# Shaping a minibinder for 8-oxo-dGTP diphosphatase

The starting design is an 82-residue minibinder that lays its first helix across strand, loop and helix residues of its target, the 8-oxo-dGTP diphosphatase from the Parcubacteria group.

Starting design: QGIVKLSSAIYIDLLIAVQQAILNADPETRAQLEAVRDRIVDAYKSGSEIDLDKVRAEFEKIASDNGMPDELLQKILKAIDN

Target: MENQNINSTRPQFPAGINVFVIRDGKLLLGKRKSSYHDSEWGLPGGHLEHGEMMMEAATRELKEETNLDAGSMTFVIAENDPRDDGNHYVHFGFRAEDVKGEVVNTEPDKCYSWEWFTLDALPEPLFIGHKKLIEGFVQGKLFHE

Along binder helix 1, Y11 and I12 rest against target L119, with I12 also reaching I22 and G25. Binder D13 forms a salt bridge with target R95, and I16 lies against target V76, R95 and F137. Binder Y11, Q19 and Q20 hydrogen-bond to the target backbone at V138, G140 and F75, respectively, while L23 covers target F75 and L142. From helix 2, V41 meets target Q139.

All structures and outcomes here are computed predictions, untested by experiment. Each round mutates the best design so far, called the reference, and is judged against it.

## Round 1: K45L

Problem: What happens when K45L puts leucine in place of a lysine in binder helix 2?

Solution: The design is predicted to bind better and becomes the reference. K45 has no stable contact with the target, whereas L45 lightly brushes target V138 and Q139. A nonpolar side chain may suit the neighborhood of V138, though so light a contact is only a partial explanation.

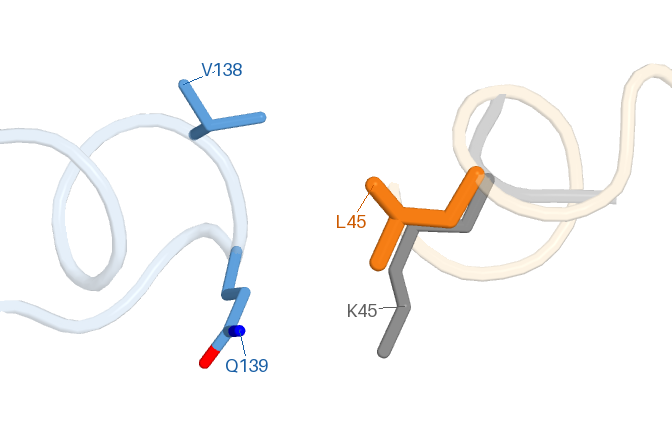
K45L beside target V138 and Q139, with the old side chain in gray, the new one in orange and target residues in blue. Only one of the repeated predictions is pictured each time, with dashes for its possible hydrogen bonds; the text follows the consensus of the predictions, so the two can differ.

## Round 2: L23I

Problem: L23I exchanges a helix 1 leucine for its isomer. How does the design fare?

Solution: It ranks worse, so L23 stays. Leucine lies against both target F75 and L142, but isoleucine keeps only L142. Branching closer to the backbone probably leaves it the wrong shape to reach the phenylalanine.

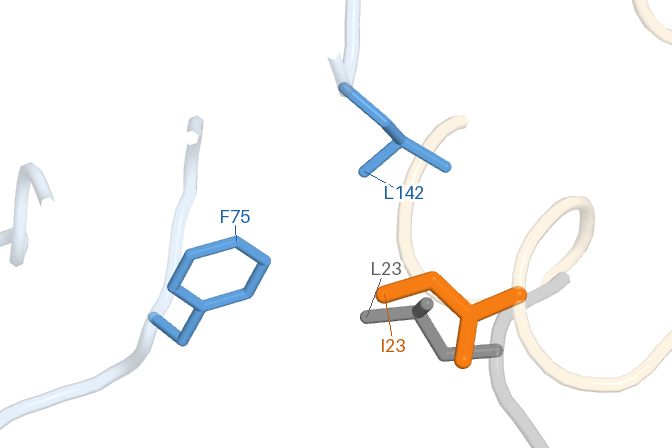
L23I with target F75 and L142.

## Round 3: D13Q

Problem: What follows from D13Q, which replaces an acid in helix 1 with a longer, neutral amide?

Solution: The variant is expected to be a much weaker binder and is dropped. D13 pairs with the positive charge of target R95; with glutamine, the binder cannot be placed reliably on the target. Loss of the salt bridge is the likely cause.

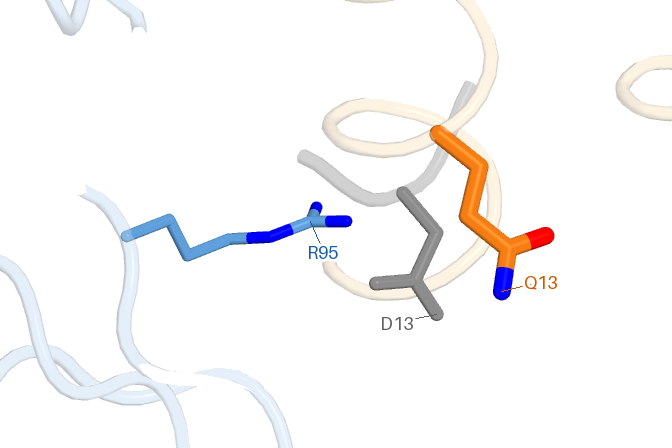
D13Q near target R95.

## Round 4: V41Q

Problem: How does binding respond to V41Q, a longer and polar side chain in helix 2?

Solution: The mutation is predicted to diminish binding sharply, and V41 is retained. In the reference, valine only grazes target Q139 and G140, yet the variant has no well-defined binding position. Glutamine may be too long or too polar for this spot.

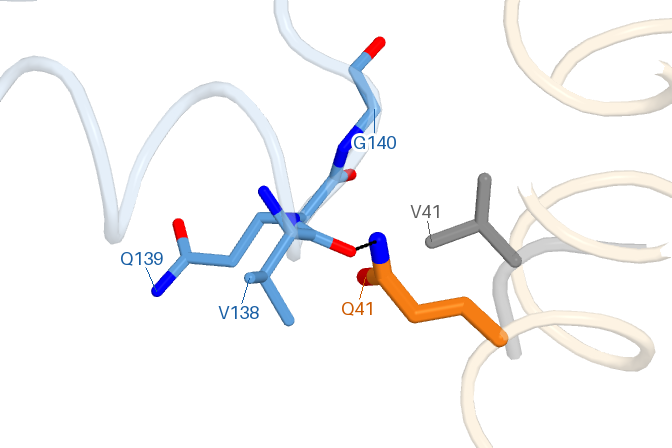
V41Q alongside target V138, Q139 and G140.

## Round 5: S8W

Problem: S8W turns a serine early in helix 1 into tryptophan. What is the effect?

Solution: The design ranks far worse and is set aside. S8 sits in light contact with target loop residues G25, T118, L119 and D120. With tryptophan, the binder's placement becomes uncertain, perhaps because the rings cannot fit between the helix and these loops.

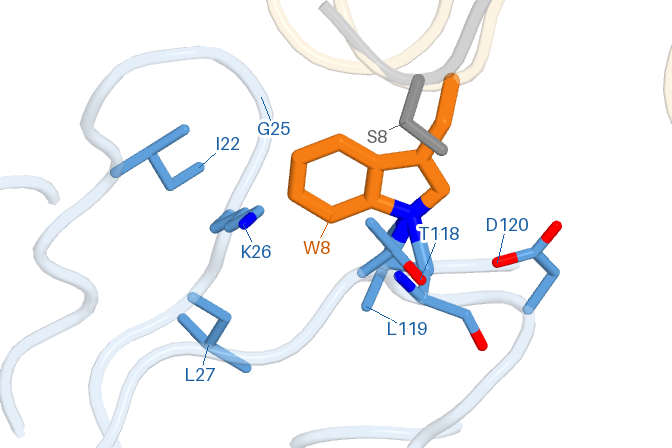
S8W among target I22, G25, K26, L27, T118, L119 and D120.

## Round 6: V41L

Problem: What does V41L do, adding a carbon at this helix 2 position while keeping it nonpolar?

Solution: The variant is predicted to bind far worse, so valine stays. Its faint contact with target Q139 and G140 gives way to a complex too uncertain to interpret. Since glutamine and leucine both fare badly, size or shape seems a likelier cause than polarity.

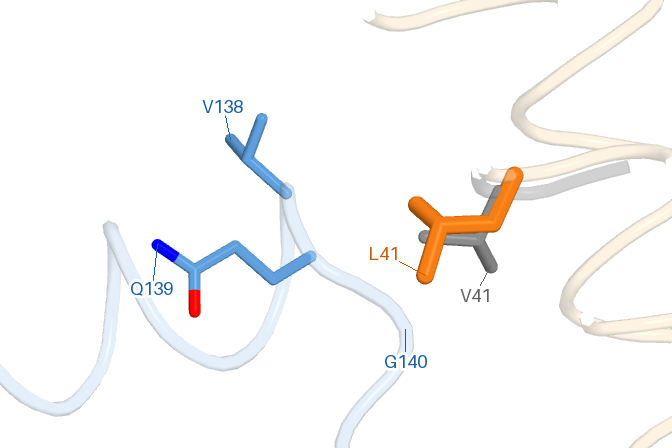
V41L alongside target V138, Q139 and G140.

## Round 7: D13N

Problem: D13N keeps the size of the helix 1 aspartate and removes its charge. How does it compare?

Solution: It is expected to be a weaker binder and is not kept. N13 still reaches target R95, but through a hydrogen bond in place of the salt bridge. With the shape nearly unchanged, this suggests that the negative charge itself matters.

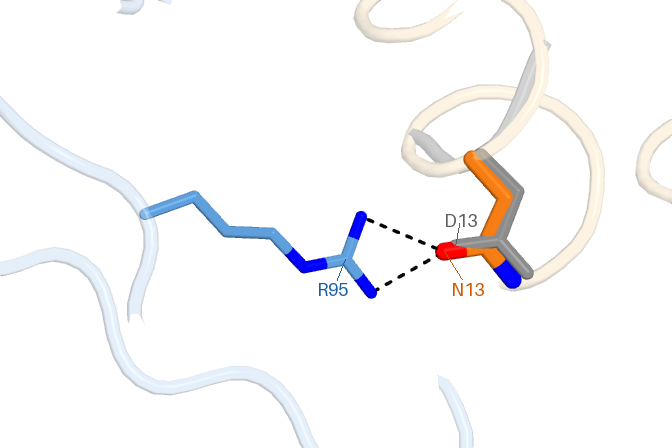
D13N near target R95.

## Round 8: S8Y

Problem: Where does the design rank with S8Y, a tyrosine early in helix 1?

Solution: It ranks far worse, and S8 remains. Serine skims target G25, T118, L119 and D120, while the tyrosine variant yields no trustworthy arrangement of the two proteins. Tyrosine retains a hydroxyl, so, as with tryptophan, bulk is the probable obstacle.

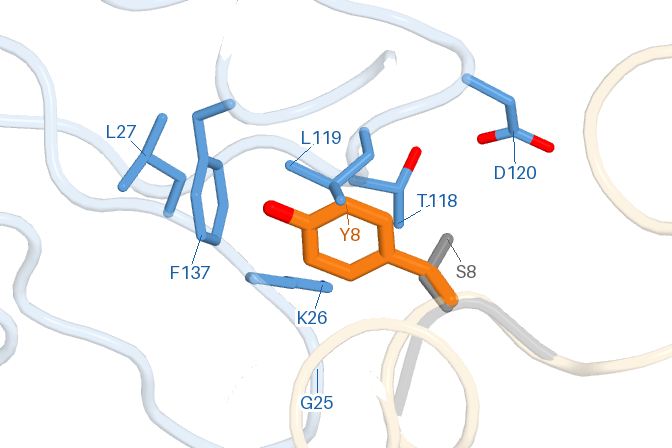
S8Y, laid onto the earlier design's pose, with target G25, K26, L27, T118, L119, D120 and F137.

## Round 9: R37T

Problem: R37T trades a long, charged side chain in helix 2 for a short, neutral one. What results?

Solution: The mutation is predicted to diminish binding and is discarded. R37 just reaches target G140, whereas T37 makes no lasting contact. Elsewhere, binder Q19 gains a hydrogen bond to the backbone of target K141, and binder Y44 settles against target L119. Given those gains, the contacts do not readily explain the decline.

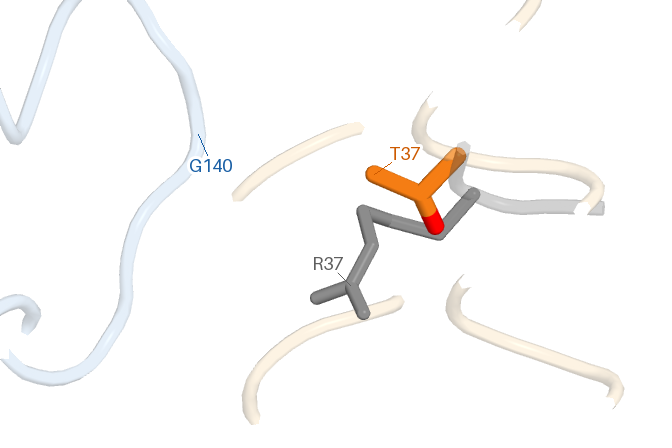
R37T near target G140.

## Round 10: Q19N

Problem: What comes of Q19N, which shortens a helix 1 amide by one carbon?

Solution: The variant is expected to be a stronger binder, and Q19N joins K45L in the reference. Like glutamine, asparagine hydrogen-bonds to the backbone of target G140 and rests against L142. The contacts therefore leave the gain unexplained, although a shorter side chain may give up less flexibility to make the same bond.

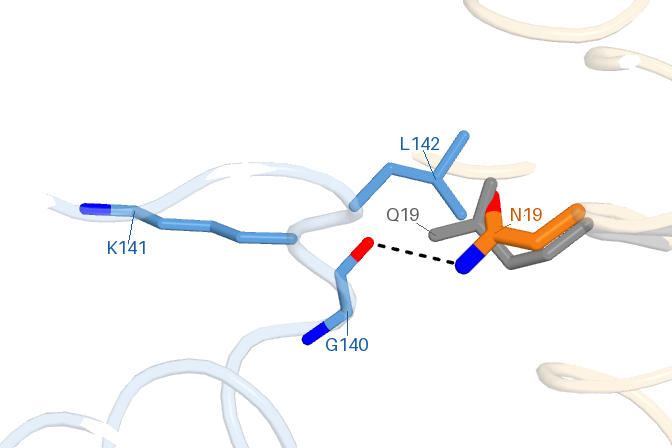
Q19N with target G140, K141 and L142.

## Round 11: Q32L

Problem: Q32L makes a polar position in helix 2 hydrophobic. How does the design respond?

Solution: It ranks about the same, and the reference keeps Q32. Neither side chain engages the target consistently, which probably accounts for the indifference.

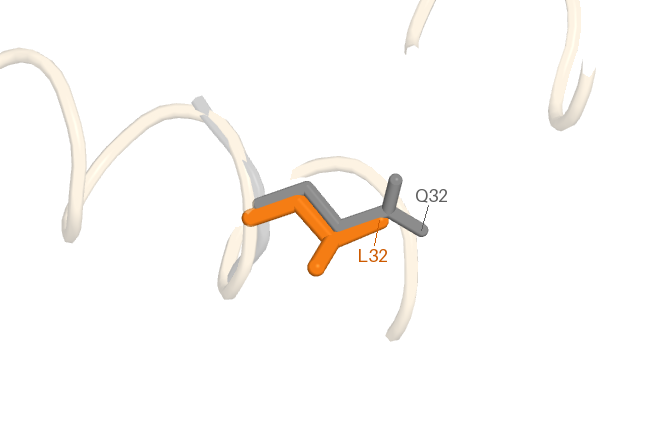
Q32L, with no target residue close enough to be drawn.

## Round 12: D13E

Problem: What is the effect of D13E, which lengthens the helix 1 acid by one carbon?

Solution: It is predicted to boost binding and is carried into the reference. E13 preserves the salt bridge with target R95. Further along the helix, binder S8 gains hydrogen bonds to the backbone of target G25 and L119 and closes in on T118. The longer acid may let the helix sit more snugly against these loops while still holding the arginine.

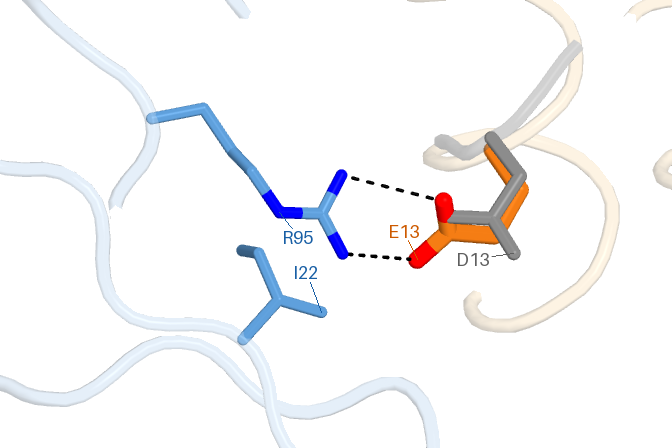
D13E with target I22 and R95.

## Round 13: L23A

Problem: L23A trims a helix 1 side chain to a methyl group. How does that play out?

Solution: The design is predicted to bind worse, so leucine is retained. Where L23 spans target F75 and L142, alanine only brushes L142. Binder Q20 also loses its hydrogen bond to the F75 backbone, while binder R37 gains one to the backbone of target G140. Together with L23I, this suggests that reaching F75 is an important part of leucine's role.

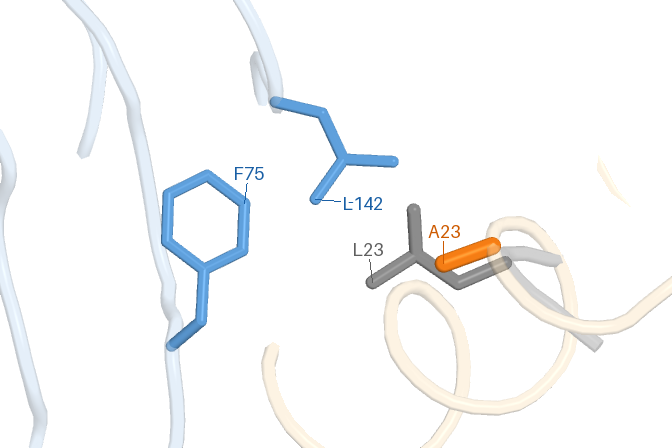
L23A with target F75 and L142.

## Round 14: K54E

Problem: What happens when K54E reverses a charge in helix 3?

Solution: Predicted binding is essentially unchanged, and K54 stays. Neither lysine nor glutamate holds a contact with the target, so the charge here appears to matter little to the interface.

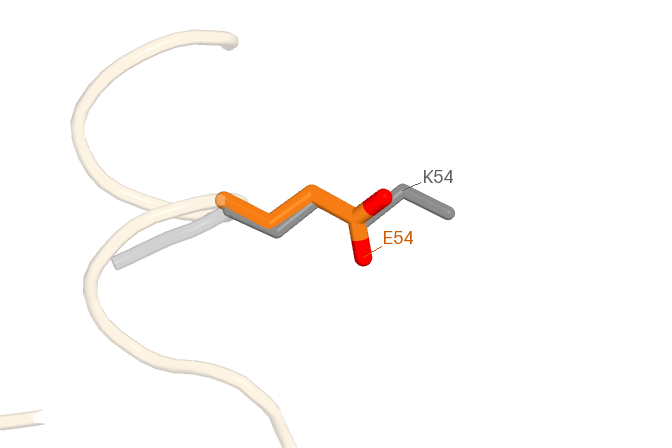
K54E, with no target residue near enough to be shown.

## Round 15: E13L

Problem: How does the design fare with E13L, a hydrophobic residue in place of the helix 1 glutamate?

Solution: It is expected to be a far weaker binder, and E13 is kept. The salt bridge disappears, leaving leucine in only glancing contact with target R95. Binder I16 also loses its packing against target V76, as does binder Y44 against target L119. The charge pair thus seems to help seat other parts of the interface.

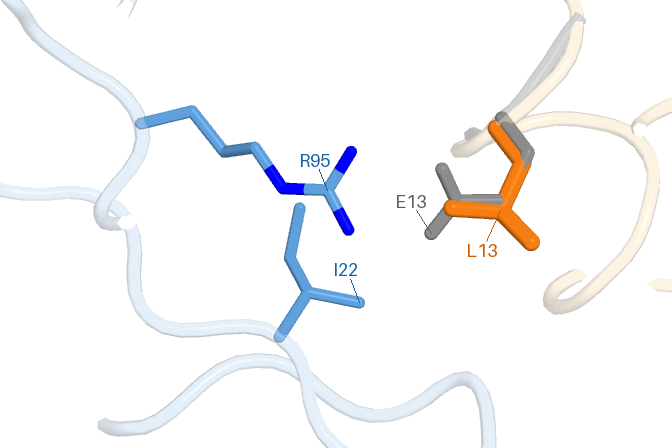
E13L with target I22 and R95.

## Round 16: N19W

Problem: N19W replaces a small amide in helix 1 with tryptophan. Where does it rank?

Solution: It ranks far worse, and N19 remains. W19 still hydrogen-bonds to the backbone of target G140 and lies against L142, but contacts elsewhere suffer. Binder S8 loses its hydrogen bond to target G25 and its packing against T118, and binder Q20 loses its bond to target F75. Accommodating the large rings may shift the whole helix.

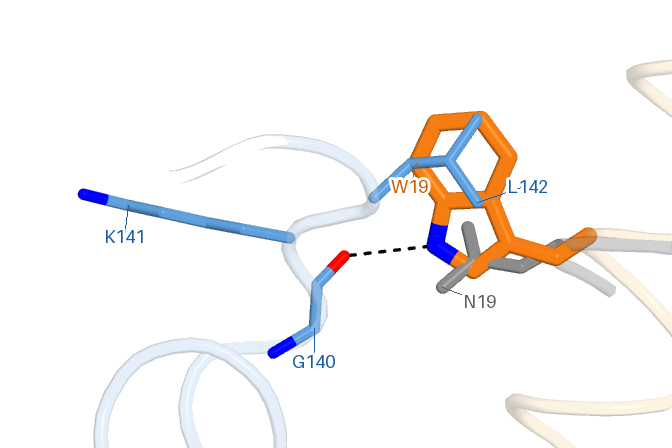
N19W with target G140, K141 and L142.

## The resulting design

The best design carries K45L, Q19N and D13E. It ranks far better than the starting design, and its interface is predicted with confidence.

Final sequence: QGIVKLSSAIYIELLIAVNQAILNADPETRAQLEAVRDRIVDAYLSGSEIDLDKVRAEFEKIASDNGMPDELLQKILKAIDN

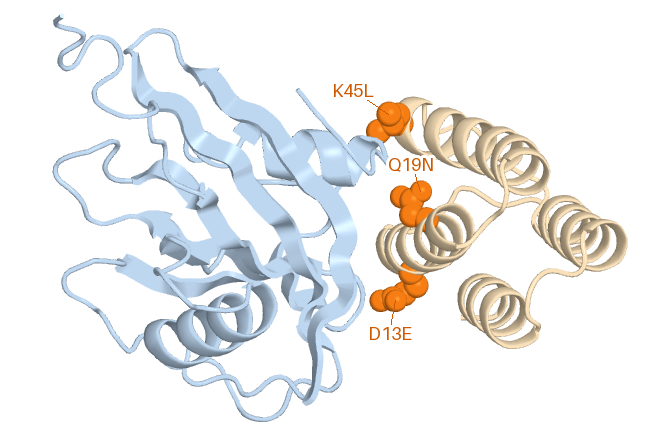
The whole final complex, with the target in pale blue, the binder in pale orange and the side chains that differ from the start as orange spheres.

## What this target wants from a binder

The predictions favor a helix with an acid at position 13 facing target R95. Glutamate does best, aspartate comes next, and every neutral replacement tried loses ground. They also favor a compact amide, N19, for the backbone of target G140, and leucine at 23 to span target F75 and L142. At the edge of the interface, leucine is preferred to lysine at 45.

Binder Y11, I12, L15, I16 and Y44 supply further packing, with Y11, Q20 and Y44 hydrogen-bonding to the backbone of target V138, F75 and D120, respectively. None of these positions is mutated, so their roles rest on the modelled structure alone.

The predictions argue against removing the charge at 13, shortening the reach of 23, or placing large aromatics at 8 or 19. They also favor keeping the small S8 and V41, where the larger side chains tried are very costly: a light contact with this target need not mean there is room to spare.